Side-chain changes in a nanobody modelled against archaeal ribosomal protein uS9

The surface that this nanobody (VHH) covers on archaeal small ribosomal subunit protein uS9 consists of a hydrophobic patch on neighbouring helices, several acidic residues beside it, and adjoining strands and loops, including a lysine-bearing stretch near the N terminus. All structures and effects on binding described here are computed, and none has been tested by experiment.

Target sequence: MSQTLSDKIKIVVSSGKRKTSIARAVIKPGIGRVWINNVPVEFIQFELAKMKILEPLLLIGDLAKTVDIRVNVHGGGYMSQAEAVRIAIARGLVEFFNSDEVKSLFKEYDRHMLSGDPRQTEPKKWGRYSARRRWQKSYR

Starting binder sequence: EVQLVESGGGLVQAGGSLRLSCVASGIDAWTDPGAWYRQPPGNERDWVATIADGRIWYADSVKGRFTVSRDNAKNTLYLQMNSLEPEDTATYYCWDSEYEIWGQGTLVTVSS

Computed backbone of the complex, before any changes:
Amino acid sequence: MSQTLSDKIKIVVSSGKRKTSIARAVIKPGIGRVWINNVPVEFIQFELAKMKILEPLLLIGDLAKTVDIRVNVHGGGYMSQAEAVRIAIARGLVEFFNSDEVKSLFKEYDRHMLSGDPRQTEPKKWGRYSARRRWQKSYR
Amino acid sequence: EVQLVESGGGLVQAGGSLRLSCVASGIDAWTDPGAWYRQPPGNERDWVATIADGRIWYADSVKGRFTVSRDNAKNTLYLQMNSLEPEDTATYYCWDSEYEIWGQGTLVTVSS
Repeated sequence: MSQTLSDKIKIVVSSGKRKTSIARAVIKPGIGRVWINNVPVEFIQFELAKMKILEPLLLIGDLAKTVDIRVNVHGGGYMSQAEAVRIAIARGLVEFFNSDEVKSLFKEYDRHMLSGDPRQTEPKKWGRYSARRRWQKSYR
Repeated sequence: EVQLVESGGGLVQAGGSLRLSCVASGIDAWTDPGAWYRQPPGNERDWVATIADGRIWYADSVKGRFTVSRDNAKNTLYLQMNSLEPEDTATYYCWDSEYEIWGQGTLVTVSS
């Protein structure tokens, strides 16, 4: 019976990582509500982080009003968490809609929006570890 | 009370066409995003297309073959399905985002 199968609505689980921040998003049909660690995104206090998180939603416009998104994120600071969340959301939206148009919008906006490709994102490169001295020099 | 009722499903041969309708009742004007989903037998309900504020988005699997339109005078969302393939066999559902409601579904069977 087709109505008893309505419980099999597509749900997408995606992940994003930035530095030590790890985000996992769950996307399903909805009305455009977004929660980060159980807090509605509109209540996020740090505006820079909030805007970063909203970027993929703003890029697809009213299409975002057709899904609900729940993200759990841990580790790192506010901005690295926001970037991990942005990656998880963007990857999840591409998978949910299965749309090259959506994917292209994200890639054209920021090449790092979908940076969670299959390989590990942990840094293995040596070239940035003198960055602590550079970072401290720019810090007054 | 808001309700969505789909119609127009049936049996069609591969290469054929069908037009599905989704009539909304209990709303003044259907301007909020509307969407079509489909659920193949034994599979999950998956997104097909959305019309939102003058833009129309399609899943890659149906792009070029399916067209969404809306008739505000009749509060009706349409899905024109052309070049149907057996893989398009599914129960088709319409979805309204503001009220979070589904229609009852209309079965489309595409035979070879």

In the starting model, binder W47, T50 and W57 meet the helical patch, while binder A52 and D53 lie against target D62. CDR3 covers target P29, G30, I31 and T66, and binder framework residues 44 to 46 run alongside target K8 and K10. Each trial changes the binder and is compared with the reference, the best design up to that point.

Trial 1 changes S to V at position 97 in CDR3, where serine rests against target T66. Predicted binding is reduced. Valine keeps that contact and also reaches target I31 and K65, so the contacts alone do not explain the loss.

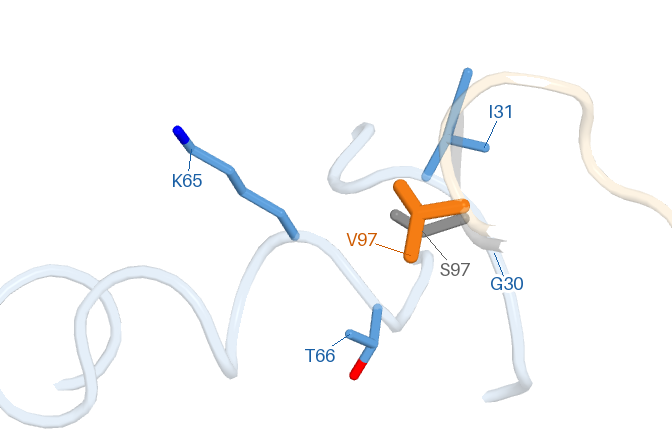
S to V at binder position 97, with the old side chain in gray, the new one in orange and target G30, I31, K65 and T66 in blue. In every panel, a dashed line is a polar contact in that particular model; the text follows the consensus of the predictions, so the two can differ.

Trial 2 combines Y to A at position 58, S to N at position 97 and E to D at position 100. The tyrosine grazes target S99, the serine meets target T66, and the glutamate lies against target I31 near the like-charged D68. The modelled interaction gets weaker. Asparagine hydrogen bonds to the backbone of target K65, but the shorter aspartate holds no steady contact. Binder Y37 loses target F96, and binder W95 exchanges target P29 for T66. Lost nonpolar contact may outweigh the new bond, though no single change can be blamed.

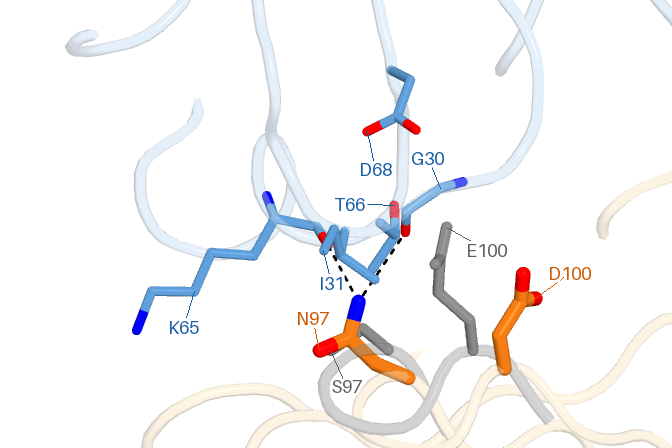
S to N at position 97 and E to D at position 100, with target I31, K65, T66 and D68.

Trial 3 changes W to F at position 57 in CDR2, where the indole sits among target I60, L63, E101, V102 and L105. This is predicted to be strongly deleterious, and the binder can no longer be placed reliably. The smaller phenyl ring probably covers too little of this largely hydrophobic patch.

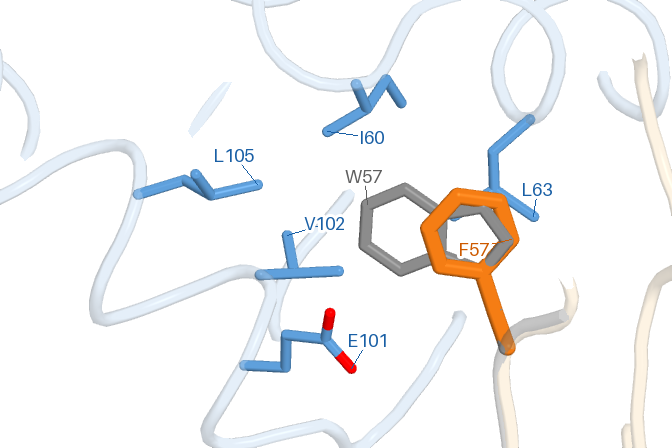
W to F at position 57, laid onto the earlier design's pose, with target I60, L63, E101, V102 and L105.

Trial 4 brings together A to P at position 52, D to R at position 53 and S to V at position 97. The alanine and aspartate touch target D62, and the serine touches target T66. Predicted binding is greatly reduced, with no dependable model of the complex. Arginine should complement an acidic neighbour, but proline may distort CDR2; their effects cannot be separated here.

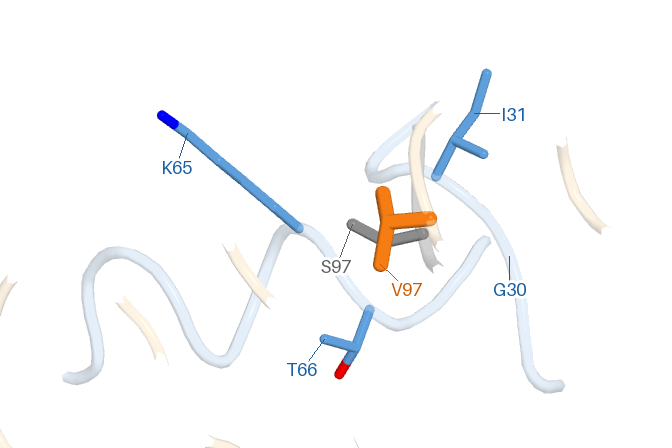
S to V at position 97, beside target G30, I31, K65 and T66.

Trial 5 changes A to K at position 52, replacing the methyl group that meets target D62. The change is predicted to be severely damaging, and no clear binding arrangement emerges. Despite its complementary charge, lysine may simply lack room.

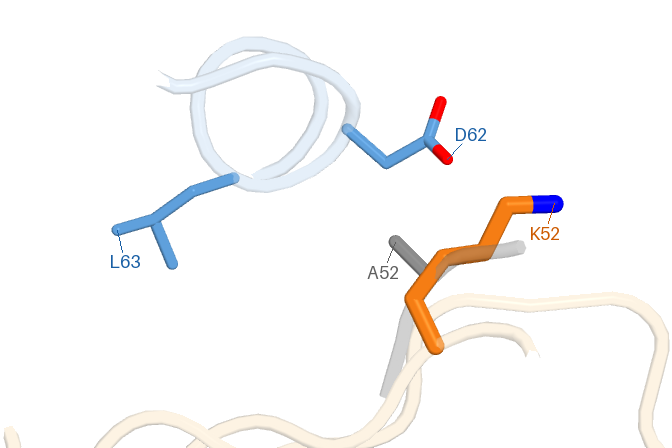
A to K at position 52, with target D62 and L63.

Trial 6 changes A to L at position 52, at the same contact with target D62. The modelled interaction gets much weaker, leaving the binder's placement uncertain. Similar results for a charged and a nonpolar side chain suggest that bulk is the difficulty.

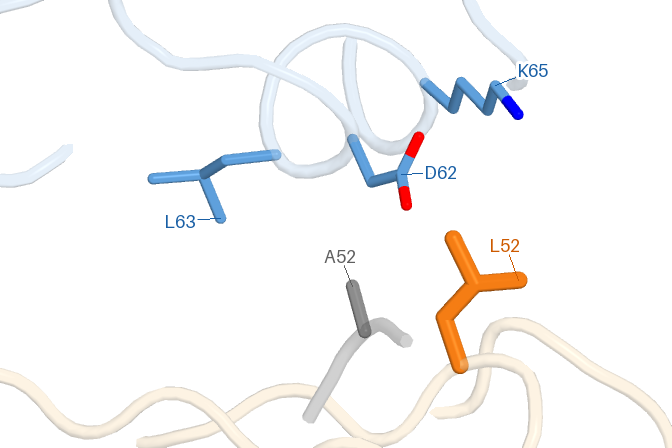
A to L at position 52, with target D62, L63 and K65.

Trial 7 combines A to L at position 52, Y to F at position 58 and S to Y at position 97. The old residues touch target D62, S99 (lightly) and T66, respectively. The set is predicted to be highly deleterious and yields no trustworthy contacts. Leucine could account for this by itself, so little is learned about the two aromatic changes.

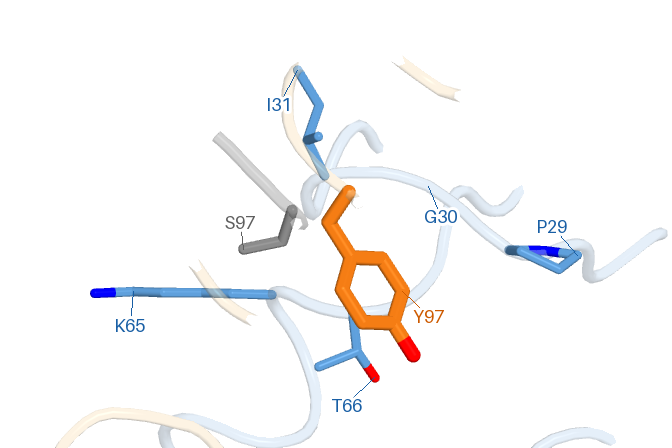
S to Y at position 97, with target P29, G30, I31, K65 and T66.

Trial 8 combines A to G at position 52, I to T at position 56 and S to V at position 97. The alanine meets target D62 and the serine target T66, while the isoleucine has no lasting contact. Predicted binding is improved, and all three changes enter the reference.

Glycine only brushes target D62, threonine makes no steady contact, and valine lies against target I31 and T66. Binder D53 now forms a backbone hydrogen bond to target D62, and their negative charges are no longer close. Binder P33 also gains contact with target D62, and binder W47 with target L63. Removing the methyl group may let CDR2 settle more comfortably against the helix. However, neither glycine nor threonine is tested alone, and valine alone is predicted to be deleterious, so the gain belongs to the combination.

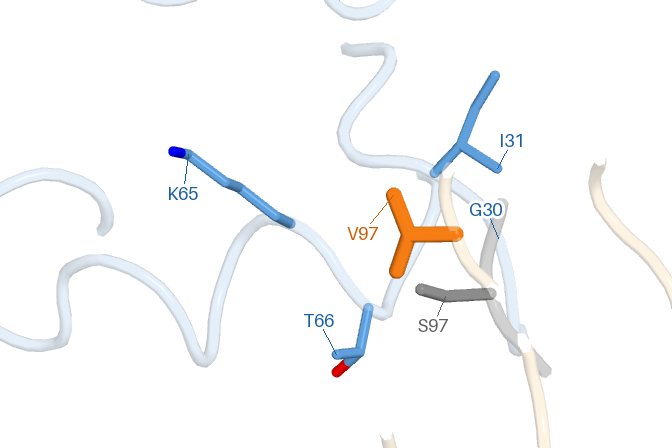
S to V at position 97, near target G30, I31, K65 and T66.

Trial 9 changes E to D at position 98, a CDR3 residue without a persistent target contact. Predicted binding is sharply reduced. Aspartate has no such contact either, so the contacts offer no explanation; an effect on loop shape is possible.

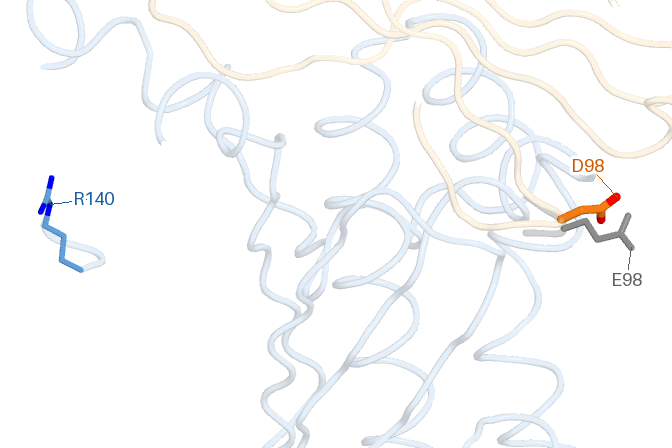
E to D at position 98, with target R140.

Trial 10 changes G to A at position 34 in CDR1, where glycine does not steadily engage the target. The modelled interaction gets far weaker. Alanine also makes no steady contact, so the cause may lie within the nanobody, where an added methyl group could crowd neighbours or restrict the backbone.

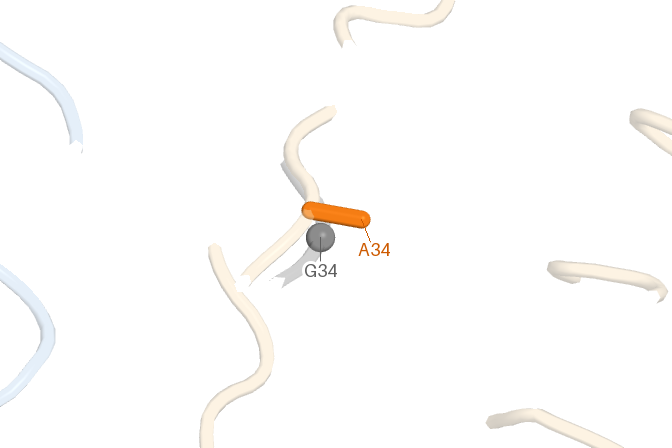
G to A at position 34, with no target residue near enough to be drawn.

Trial 11 changes W to I at position 95. This CDR3 tryptophan lies over target P29 and G30 and hydrogen bonds to the backbone of the latter. The replacement is predicted to be very damaging, and the complex cannot be modelled with confidence. Isoleucine offers neither a broad ring nor a side-chain hydrogen bond donor, and either could matter against exposed backbone.

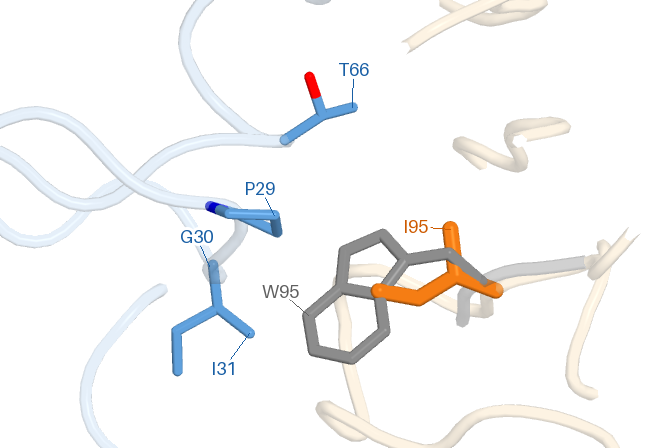
W to I at position 95, laid onto the earlier design's pose, with target P29, G30, I31 and T66.

Trial 12 changes V to L at position 97, where valine touches target I31 and T66. Predicted binding is much reduced, and no reliable orientation is found. Leucine branches farther from the backbone, a shape that may fit this site poorly.

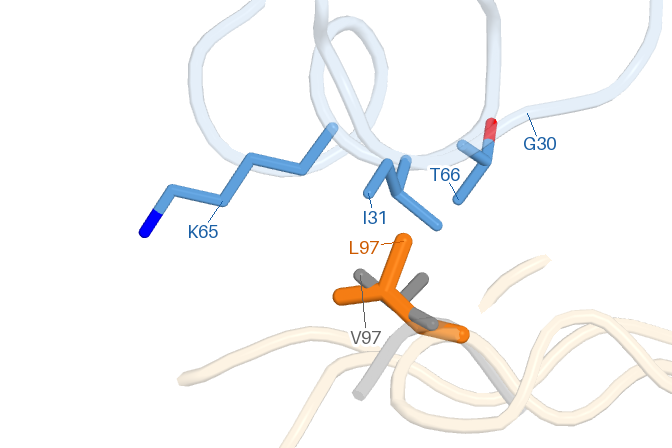
V to L at position 97, with target G30, I31, K65 and T66.

Trial 13 combines A to Q at position 35, T to S at position 50 and G to K at position 52. The alanine and glycine skim target T66 and D62, respectively, and the threonine rests on target L63. Together the changes are predicted to be strongly deleterious, leaving the interface unresolved. Lysine is a likely contributor, given trial 5, although the longer glutamine or the loss of threonine's methyl group may add to the cost.

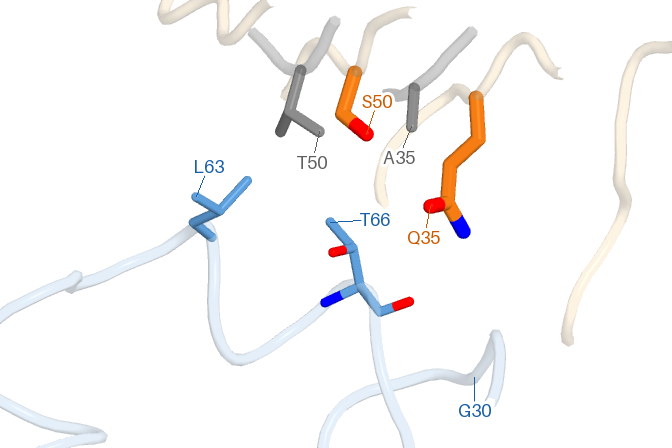
T to S at position 50 and A to Q at position 35, with target G30, L63 and T66.

Trial 14 makes the changes G to Y at position 52, Y to F at position 58 and V to I at position 97. The first two sites lightly touch target D62 and S99, and the third meets target I31 and T66. The modelled interaction gets much weaker, without a credible bound structure. Crowding at position 52 is again plausible, but it is not isolated.

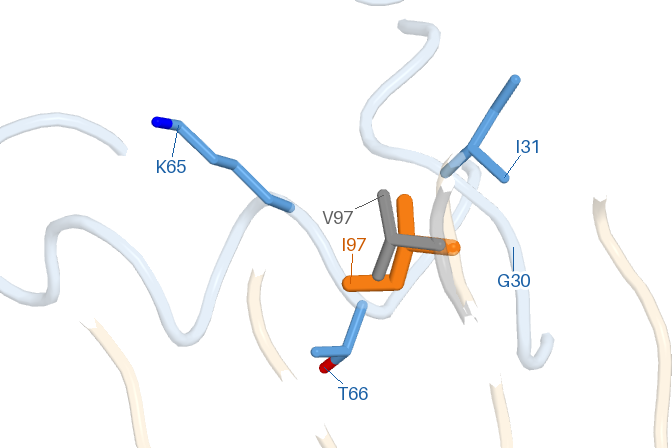
V to I at position 97, laid onto the earlier design's pose, with target G30, I31, K65 and T66.

Trial 15 combines D to Y at position 32, D to K at position 53 and V to W at position 97. Binder D32 has no steady partner, binder D53 makes its backbone hydrogen bond to target D62, and the valine touches target I31 and T66. The set is predicted to be roughly neutral and is not carried forward. Tyrosine grazes target D62, lysine preserves the backbone bond without adding a salt bridge, and tryptophan keeps target I31 but loses T66. Gains and losses may cancel, and size alone evidently does not govern position 97.

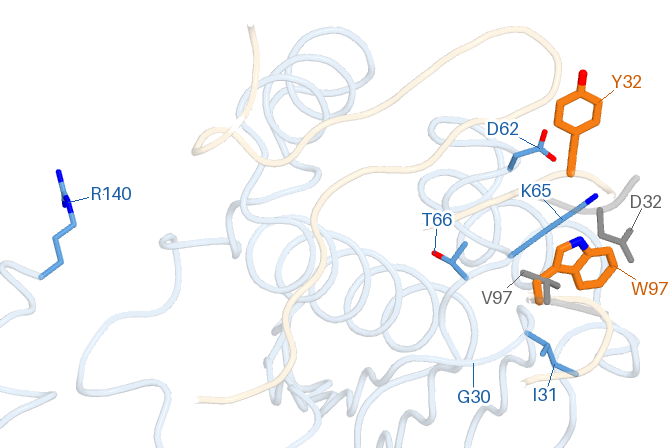
V to W at position 97 and D to Y at position 32, with target I31, D62, K65 and T66.

Trial 16 changes V to M at position 97, again at the contact with target I31 and T66. Methionine is predicted to be highly damaging, and its contacts cannot be assigned. A flexible, unbranched chain may support the local structure less well than valine does.

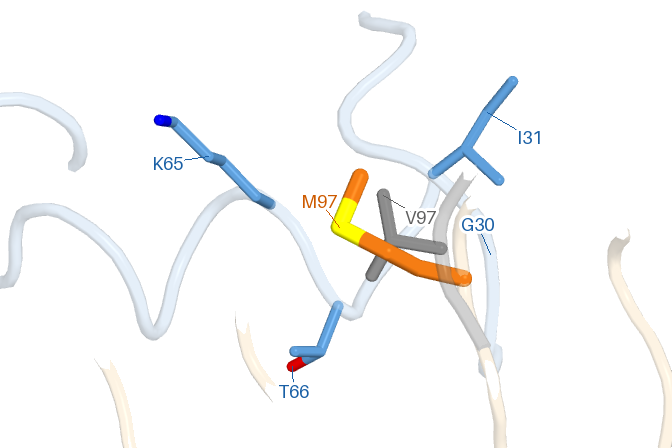
V to M at position 97, with target G30, I31, K65 and T66.

Trial 17 changes D to S at position 53, where aspartate has a backbone hydrogen bond to target D62. The change is predicted to be beneficial and joins the reference. Serine retains that bond and adds another hydrogen bond to the same residue. A small, neutral hydroxyl probably suits the target carboxylate better than a second acid does.

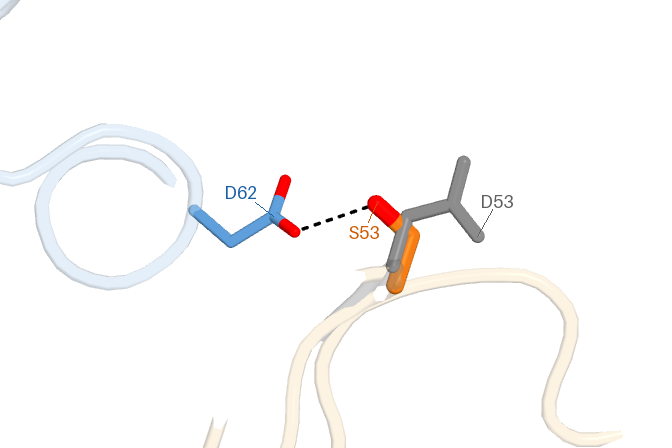
D to S at position 53, with target D62.

The best design overall carries A to G at position 52, D to S at position 53, I to T at position 56 and S to V at position 97. Its predicted binding is greatly improved over the start, and its interface is modelled with confidence.

Final binder sequence: EVQLVESGGGLVQAGGSLRLSCVASGIDAWTDPGAWYRQPPGNERDWVATIGSGRTWYADSVKGRFTVSRDNAKNTLYLQMNSLEPEDTATYYCWDVEYEIWGQGTLVTVSS

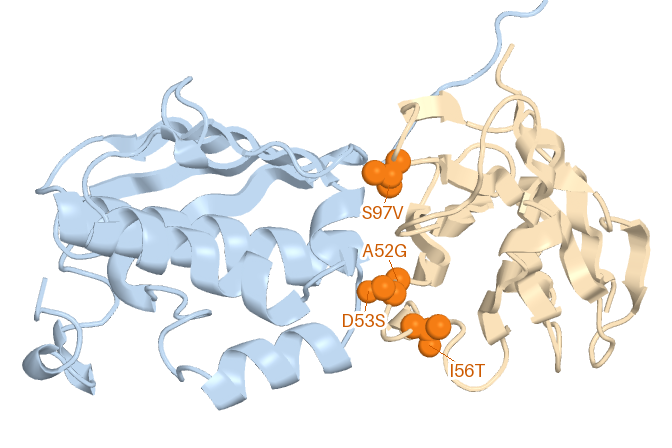
The whole final complex, with the target in pale blue, the binder in pale orange and the side chains that differ from the start as orange spheres.

Against this target, the predictions favor tryptophan at binder position 57 for the helical patch and at position 95 for the backbone around target G30. In the final model, binder Y37, W47 and W102 add aromatic contact, and binder R45 pairs its backbone with target K8 and K10. Salt bridges join binder D46 to target K10, binder R55 and K63 to target E101, and binder E100 to target R33, although none of these supporting residues is varied alone. Facing target D62, the preferred binder residues are glycine at position 52 and a small hydrogen bond donor at position 53. Valine suits position 97 in the company of binder G52 and T56. The predictions argue against bulk at position 52, smaller replacements for the tryptophans at positions 57 and 95, and leucine or methionine at position 97. They also favor keeping binder G34 and E98, where even conservative changes are costly despite the absence of steady target contact.